# Substitutions in an antibody Fv against the enamine deaminase RidA

The target is the enamine deaminase RidA from Alphaproteobacteria: MAKRKSINYPGFKHENPIPNASRIGNILMSSIISGRDPATSQMPPELDAQVTNIFKQIKLCVEAAGGTVDDIIKVNFWMKDPATGRKALNGEWSTMFPDPESRPARHTLALPQNAANHVTCDFTAVIGG

The starting Fv, with VH and VL each numbered sequentially: VH: QVQLQESGPGLVKPSETLSLTCTVSGFSVSRGVWHWVRQAPGKGLEWLGVILRKGKTKYNTPFTSRLTISVDTSKNQFSLKLSSVTAADTAVYYCAREYKAGFDHWGQGTLVTVSS VL: EIVLTQSPDFQSVTPKEKVTITCRASQSVYDAVHWYQQKPDQSPKLLIKHADTLESGIPSRFSGSGSGTDFTLTINSLEAEDAATYYCQQSHSYPYTFGQGTKLEIK

This is the structural model for those sequences.
């Protein structure tokens, strides 16, 4: 039975005792990913900048685990305003997943209105094969 | 900064193979999503096909038996071959990059005439 | 295959007027519609992506709207250099398709 491994990528370290992601065998599941800039650790105020930083970290995370973005099967997003905000994802989404016949599942859920972040995400990947 | 430029013969005989190359500068061809689009004189734009990262291709239905799109990473180029051409294949051929949706960079286009 | 039908095919317009071009898809493409401008003997130029997002460097007089099957490109206060042919394009599914084009000329 494959042993669970903690996966961390450069640019962000959680204050709580959780890794950036966890992998057992072929299955990788990320912890929360926020819109913080992985180079500077700063949280930009704008939704579009947070989205850009999230997609950078998705790539960093799956690659740190030994996979690629093509191994991602599901991405969950939480946004303060999903009805108007999910369009902000589509530019980066279609860049990362350009093949309309081979995209991960996507779900967009609400964050509380008083949340500090405009958007957060997690993802699941199946690496190997 | 990203630039695309088509090159290849401007005249091709019927039944022969049309062969074009797109030279990419300012961006690695291995990291992009690359398209070919053509435009017959006085007509609209027609999508021919795409080559994705890792070499997967998709071609427009009328071209599936005649079209090949490929990448040469050593020259930072991608290419189009269209076999068994007829006068109906006379067009301006464009290469283009897809980035954050849409085709954000295009070559200047090259006219290919199919004539005896 | 998803057919995109533009309207009108041709329009002669006066400078400073508002111009509206429509694109109708034969089935839903959500927001995966992009708009291009093509001047004579030039390559197409991306104006709007994802129905309503203005491409960097494009004048703010251009805007886009719509979702699903009905999409609109708007030019507020037309300028002479906007005389061109405009195309919509969908990237929702293969094959990617373009509308037939809308030619704008200056009166």
């Amino acid at each position: 039975m494959a042993k669970r491994k903690s996966i961390n990528y450069p640019g962000f370290k959680h204050e709580n005792p959780i890794p950036n992601a966890s992998r057992i065998g072929n299955i990788l599941m990320s912890s929360i990913i926020s819109g913080r800039d992985p180079a500077t650790s700063q949280m930009p105020p704008e939704l579009d900048a947070q989205v850009t930083n999230i997609f950078k970290q998705i790539k960093l995370c799956v690659e740190a685990a030994g996979g690629t973005v093509d191994d991602i099967i599901k991405v969950n997003f939480w946004m303060k305003d999903p009805a108007t905000g999910r369009k902000a994802l589509n530019g980066e989404w279609s860049t990362m997943f350009p093949d309309p016949e081979s995209r991960p599942a996507r779900h967009t859920l609400a964050l509380p209105q008083n949340a500090a972040n405009h958007v957060t995400c997690d993802f699941t990947a199946v690496i190997g094969g | 900064q990203v630039q695309l430029q088509e090159s290849g013969p401007g005249l091709v005989k019927p039944s022969e193979t049309l062969s074009l190359t797109c030279t990419v500068s300012g961006f690695s061809v291995s990291r992009g999503v690359w398209h070919w689009v053509r435009q017959a004189p006085g007509k609209g734009l027609e999508w021919l096909g795409v080559i994705l990262r890792k070499g997967k291709t998709k071609y427009n239905t009328p071209f599936t038996s005649r079209l090949t799109i490929s990448v040469d990473t050593s020259k930072n180029q991608f290419s189009l071959k269209l076999s068994s051409v007829t006068a109906a294949d006379t067009a301006v051929y464009y290469c283009a990059r897809e980035y954050k949706a849409g085709f954000d960079h295009w070559g200047q286009g090259t006219l290919v005439t199919v004539s005896s | 295959e998803i057919v995109l039908t533009q309207s009108p095919d041709f329009q002669s317009v006066t400078p400073k007027e508002k111009v509206t071009i429509t694109c109708r898809a034969s089935q839903s493409v959500y927001d995966a519609v992009h708009w291009y401008q093509q001047k004579p003997d030039q390559s197409p130029k991306l104006l709007i992506k994802h129905a309503d997002t203005l491409e960097s460097g494009i004048p703010s007089r251009f805007s886009g709207s719509g979702s699903g099957t009905d999409f609109t490109l708007t030019i507020n206060s037309l300028e002479a250099e906007d005389a061109a042919t405009y195309y919509c394009q969908q990237s929702h599914s293969y094959p990617y398709t373009f509308g037939q084009g809308t030619k704008l000329e200056i009166k």

Every complex described here is a computed model, and every binding outcome is a prediction rather than a measurement.

## The VL loops and VH CDR-H2

Trial 1 makes two substitutions in the starting design, our first reference: VL D31G in CDR-L1 and VL Y94N in CDR-L3. Their predicted effect on binding is strongly detrimental. In the reference, VL D31 forms a salt bridge with target K87 and a hydrogen bond with target N90, while VL Y94 lies against target loop residues D99, P100 and E101. The variant cannot be placed reliably on the target. Removing a charge and a broad aromatic surface together plausibly weakens both patches, and the pair is dropped.

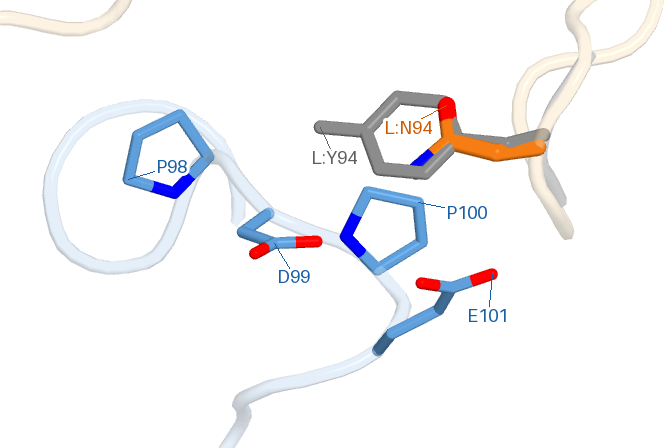
VL Y94N beside target P98 to E101, with the old side chain in gray, the new one in orange and the target residues in blue. In every panel, a dashed line is a polar contact in that particular model; only those that persist from model to model count as bonds in the text.

In trial 2, grafting VL D52Y onto the reference leaves its predicted grip on the target about the same. This CDR-L2 position trades a salt bridge with target K87 for packing against the same lysine. The VL D31 salt bridge and the VL H50 backbone hydrogen bond to that lysine also disappear. The new packing may compensate, or these polar contacts may be worth little. VL D52 stays.

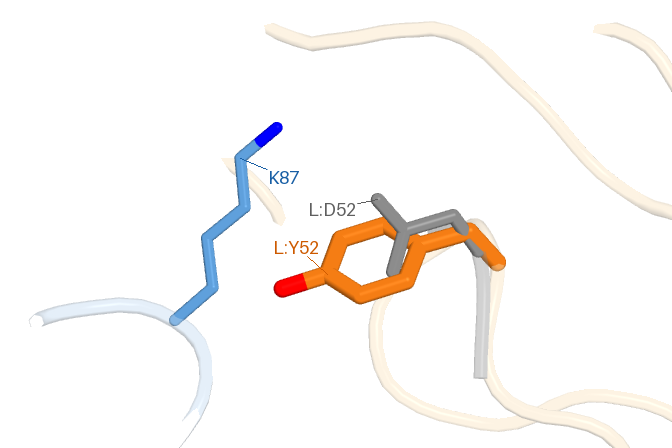
VL D52Y next to target K87.

Trial 3 is VH R53Q in CDR-H2, and its computed effect on binding, judged against the reference, is roughly neutral. The arginine hydrogen-bonds to the backbone of target M96 and rests against target P98, whereas the glutamine makes no lasting contact. Those arginine contacts therefore seem dispensable here, but with nothing gained, the reference keeps VH R53.

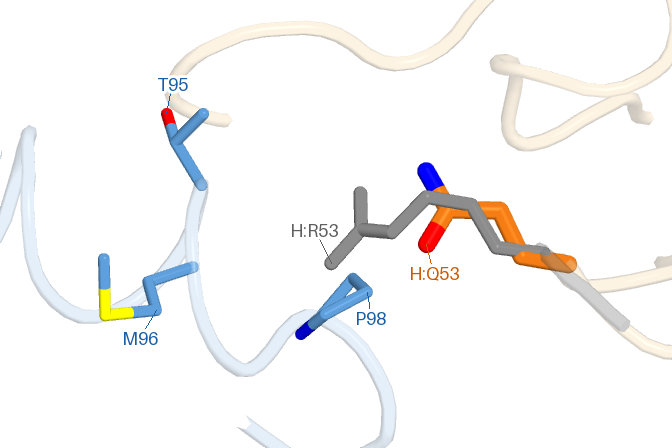
VH R53Q with target T95, M96 and P98.

## The aromatic positions of CDR-L2 and CDR-L3

Trial 4 combines VL H50W and VL Y94W, and predicted affinity goes up. In CDR-L2, VL W50 keeps the backbone hydrogen bond to target K87 and the packing on target N90, and it leans on target S94 where the histidine made a hydrogen bond. In CDR-L3, VL W94 covers target D99, P100 and E101 as the tyrosine did, and adds a hydrogen bond to D99. An indole offers both a wide face and an NH donor, which may suit a proline flanked by acidic residues. Both substitutions enter the reference.

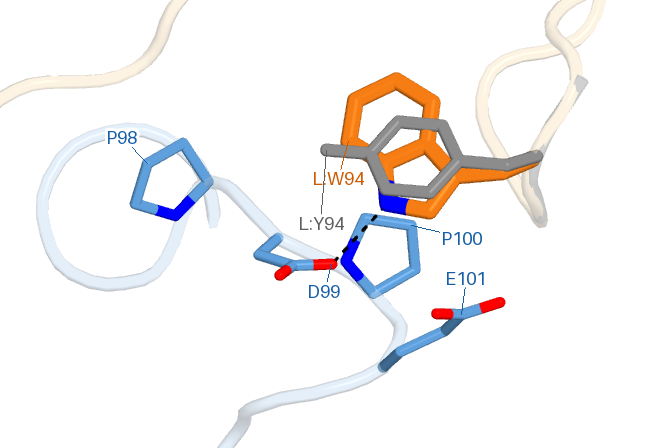
VL Y94W against target P98, D99, P100 and E101.

Trial 5 makes the single reversion VL W94Y, and modeled recognition of the target is poorer than in the reference. The tyrosine still contacts target P100 and E101 but loses both the packing and the hydrogen bond at target D99. The salt bridge from VL D31 to target K87 goes as well. Because VL W50 is unchanged, this comparison shows that the tryptophan at VL 94 contributes in its own right, and it is retained.

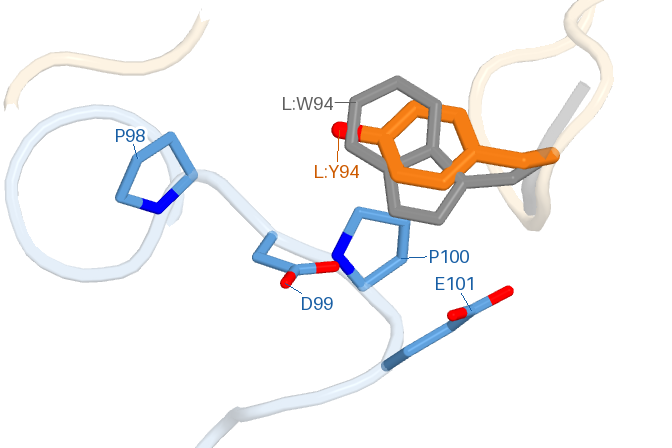
VL W94Y beside the target loop from P98 to E101.

## Around target T95 and P98

Trial 6 brings together VH L52D, VH R53S, VH Y99F and VL D31K, a set predicted to strongly disfavor complex formation. In the reference, VH L52 in CDR-H2 sits against target P98 and D99, VH R53 bonds to the backbone of target T95, and VH Y99 in CDR-H3 packs against that threonine. The variant gives no dependable pose, so any explanation is inference. Charge repulsion is a candidate, since VH D52 would approach target D99 and VL K31 would face target K87, formerly its salt-bridge partner. The reference stands.

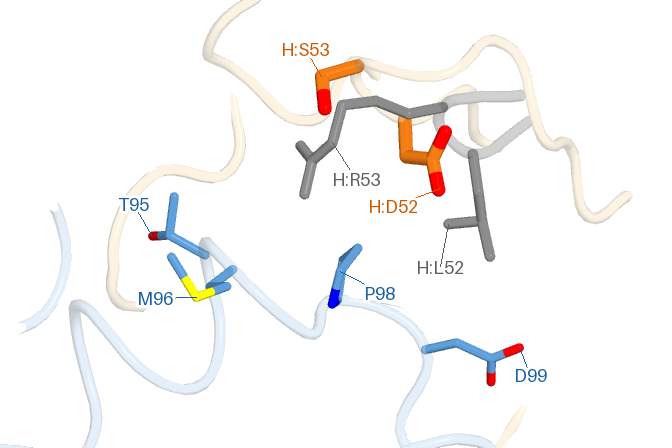
VH L52D and VH R53S with target T95, M96, P98 and D99.

Trial 7 tests VH L52D, VH Y99R, VH K100R and VL Y96R, and the expected effect on binding is severely detrimental. In the reference, VH K100 in CDR-H3 touches target G91, pairs with target E92 and makes backbone hydrogen bonds to target S94 and T95. VL Y96 in CDR-L3 only grazes target P98. How the variant would sit is uncertain, but charging three positions near target T95 and P98 could carry a heavy desolvation cost. VH L52D is a suspect here and in trial 6, though neither trial isolates it. Nothing carries forward.

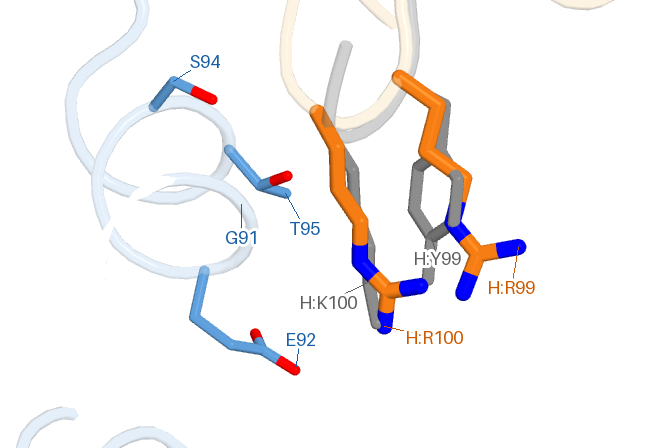
VH K100R and VH Y99R, laid onto the earlier design's pose, with target G91, E92, S94 and T95.

In trial 8, adding VH V33W and VL A51D to the reference greatly loosens its predicted grip. VH V33 in CDR-H1 fits against target P98, and VL A51 in CDR-L2 just brushes target K87. No convincing complex emerges for the variant. Tryptophan may be too large for the valine's space, although the aspartate could also disturb its own loop. Both are discarded.

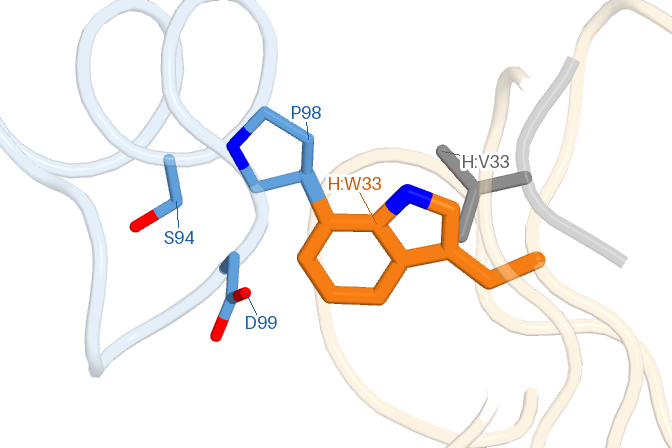
VH V33W near target S94, P98 and D99.

## CDR-H3 and CDR-L1

Trial 9 is VH K100S alone, and its predicted effect on binding, judged against the reference, is an improvement. Serine keeps the packing on target G91 and the backbone hydrogen bond to target T95, while giving up the salt bridge with target E92 and the backbone bond to target S94. The contacts alone do not explain the gain. Perhaps ordering and desolvating a long lysine against this helix costs more than its salt bridge returns. VH S100 joins the reference.

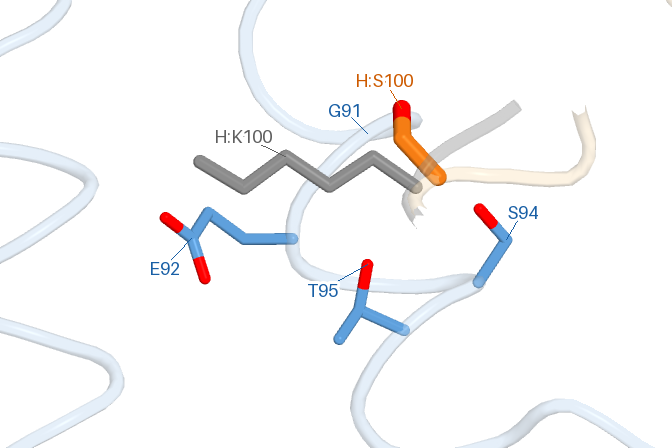
VH K100S beside target G91, E92, S94 and T95.

Trial 10 introduces VL V33L in CDR-L1, and predicted affinity stays about the same. Neither valine nor leucine makes a persistent contact with the target, so a conservative change here probably has little to act on. The reference keeps VL V33.

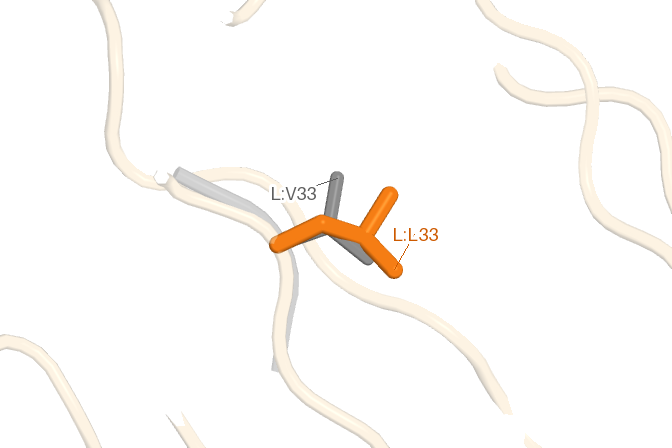
VL V33L, with no target residue close enough to be drawn.

## Positions facing target D70, K87 and the P98 to E101 loop

Trial 11 carries VH R31S, VH K54R, VH A101K and VL D31E, and computed recognition of the target is far poorer than in the reference. VH K54 in CDR-H2 has a hydrogen bond to target T68 and a salt bridge with target D70, but the arginine only skims them. Likewise, VL E31 fails to keep the aspartate's salt bridge with target K87, and VL W50 loses its backbone bond to that lysine. In CDR-H3, VH K101 loses the alanine's faint contact with target S94, while VH 31 in CDR-H1 has no stable contact either way. Preserving charge evidently does not guarantee preserving a salt bridge, though no single substitution can be blamed. The set is dropped.

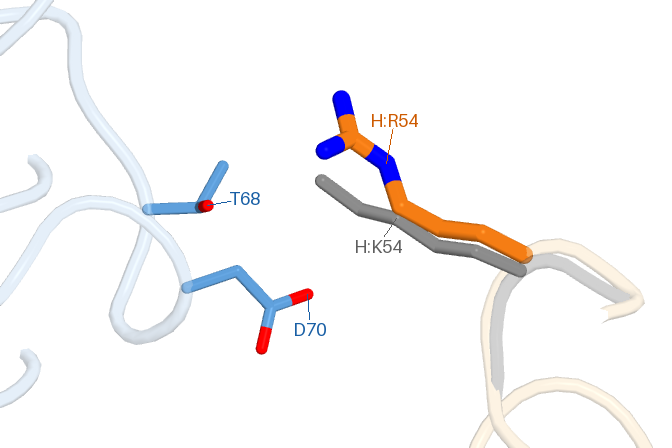
VH K54R with target T68 and D70.

Trial 12 combines VH A101V, VL D31E, VL S93P and VL W94K, which are expected to weigh heavily against complex formation. With no trustworthy pose, only the old contacts can guide us. Lysine removes the indole that covers target D99 to E101, and proline at VL 93, where serine lightly touches target P100, may reshape CDR-L3. The other two substitutions add bulk near target S94 and length near target K87. The reference is unchanged.

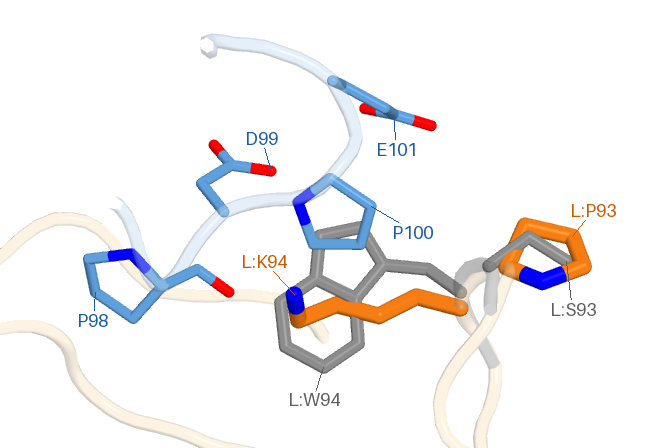
VL W94K and VL S93P, laid onto the earlier design's pose, with target P98 to E101.

Trial 13 pairs VL W50Y with VL W94R, and the modeled effect on binding is strongly detrimental. One tryptophan had packed against target N90 and S94 and the other against target D99 to E101, and the variant has no well-defined binding mode. Arginine might look like a natural partner for that acidic loop, but the result suggests that charge cannot stand in for the ring, with the caveat that VL 50 changes too. Neither substitution is kept.

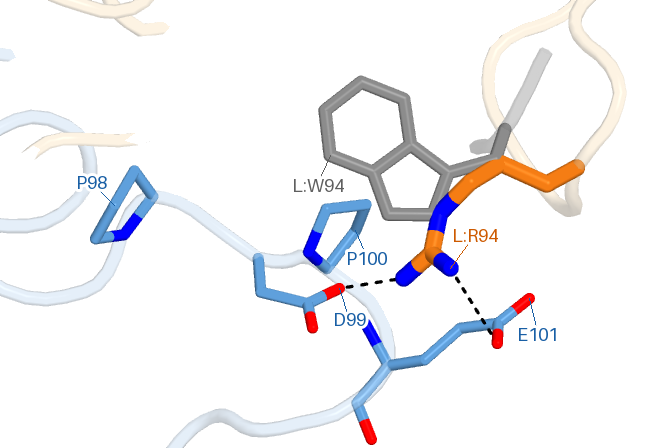
VL W94R facing target P98, D99, P100 and E101.

In trial 14, grafting VH K54N, VL D31P, VL W50H and VL Y96F onto the reference improves its predicted grip. VH N54 hydrogen-bonds to target D70, replacing the lysine's salt bridge there and its bond to target T68. VL P31 gives up the salt bridge with target K87 and only brushes target N90. VL H50 still packs against N90 but lacks the tryptophan's contacts with target K87 and S94. VL F96 shifts a marginal contact from target P98 to P100, and VH R53 no longer rests on P98.

These mostly lost contacts do not account for the gain. Proline may stiffen CDR-L1, or shedding charged side chains may ease desolvation, but the credit belongs to the group. All four substitutions enter the reference.

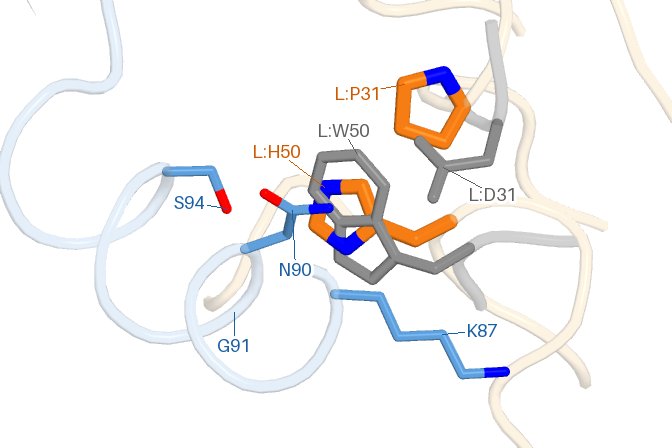
VL W50H and VL D31P with target K87, N90, G91 and S94.

## CDR-H2, CDR-H3 and CDR-L3 along target S94 to E101

Trial 15 makes VH L52F, VH R53H, VH Y99W and VL W94M, and the predicted effect, judged against the reference, is a large reduction in binding. The variant's placement is unresolved. Larger rings at VH 52 and VH 99 may crowd target P98 and T95, and histidine may not reach the backbone of target T95 and M96 as the arginine does. Methionine is hydrophobic but lacks the flat face and the donor that VL W94 presents to target D99. The reference holds.

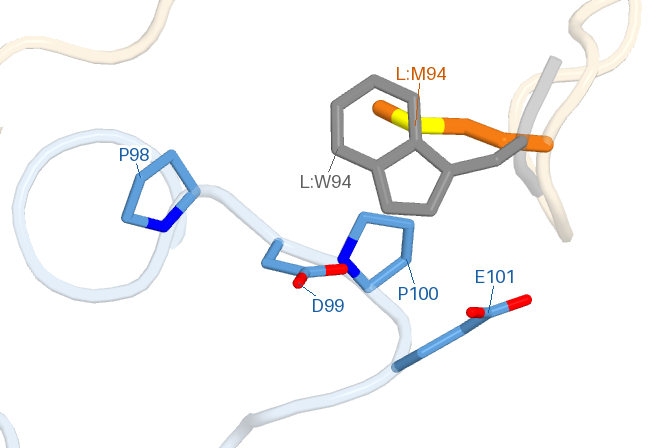
VL W94M beside target P98 to E101.

Trial 16 tests VH R53S, VH E98L, VH A101N and VL W94R, and predicted affinity goes down sharply. In the reference's CDR-H3, VH E98 lies at the fringe of target S94 and P98, and VH A101 makes a backbone hydrogen bond to target S94. The variant yields no reliable complex to inspect. Losing the indole at VL 94 is again a plausible cause, possibly compounded by a disturbed CDR-H3 and the loss of the VH R53 bonds to the target backbone. None of these is adopted.

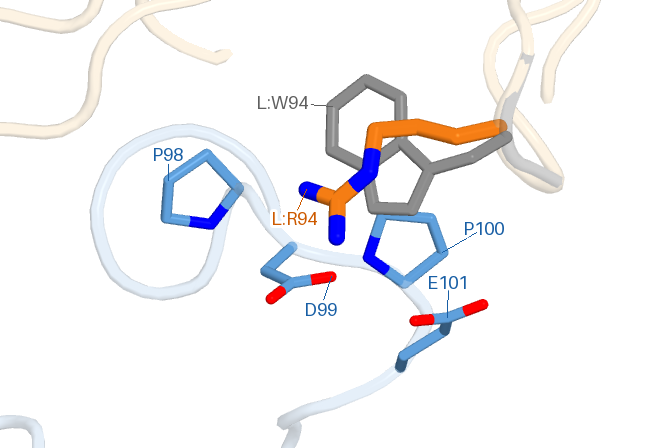
VL W94R, laid onto the earlier design's pose, with target P98, D99, P100 and E101.

## What this RidA surface wants from a binder

The best design is the trial 14 variant, which is predicted to bind far better than the start. It differs from the start by VH K54N, VH K100S, VL D31P, VL Y94W and VL Y96F, and its interface is modeled with confidence.

Its sequence: VH: QVQLQESGPGLVKPSETLSLTCTVSGFSVSRGVWHWVRQAPGKGLEWLGVILRNGKTKYNTPFTSRLTISVDTSKNQFSLKLSSVTAADTAVYYCAREYSAGFDHWGQGTLVTVSS VL: EIVLTQSPDFQSVTPKEKVTITCRASQSVYPAVHWYQQKPDQSPKLLIKHADTLESGIPSRFSGSGSGTDFTLTINSLEAEDAATYYCQQSHSWPFTFGQGTKLEIK

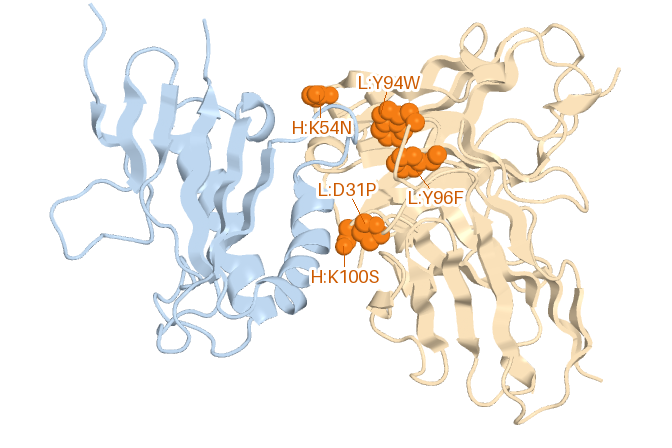
The whole final complex, with the target in pale blue, the binder in pale orange and the side chains that differ from the start as orange spheres.

The predictions favor a binder that closely covers the target's P98 to E101 loop and the helix before it. The clearest preference is tryptophan at VL 94, lying across the loop and hydrogen-bonding to target D99. VH V33 and VH L52 supply modest aliphatic side chains at target P98, and VH Y99 covers target T95, though these three are only ever changed in combinations. VH K56 and VH K58 pair with target D99 and E101, and their importance is untested.

Along the helix, the predictions favor serine over lysine at VH 100, and the best design uses small VH S100 and VH A101 for backbone hydrogen bonds to target G91, S94 and T95. The flanks appear more permissive. VL 52 accepts tyrosine and VH 53 accepts glutamine, while asparagine at VH 54, proline at VL 31, histidine at VL 50 and phenylalanine at VL 96 are favored as a group.

The predictions argue against replacing the VL 94 indole, and against combinations that put new charge or extra bulk around target T95 and P98. They also give little reason to chase salt bridges for their own sake, since the best design does without the starting ones from VH 54, VH 100 and VL 31.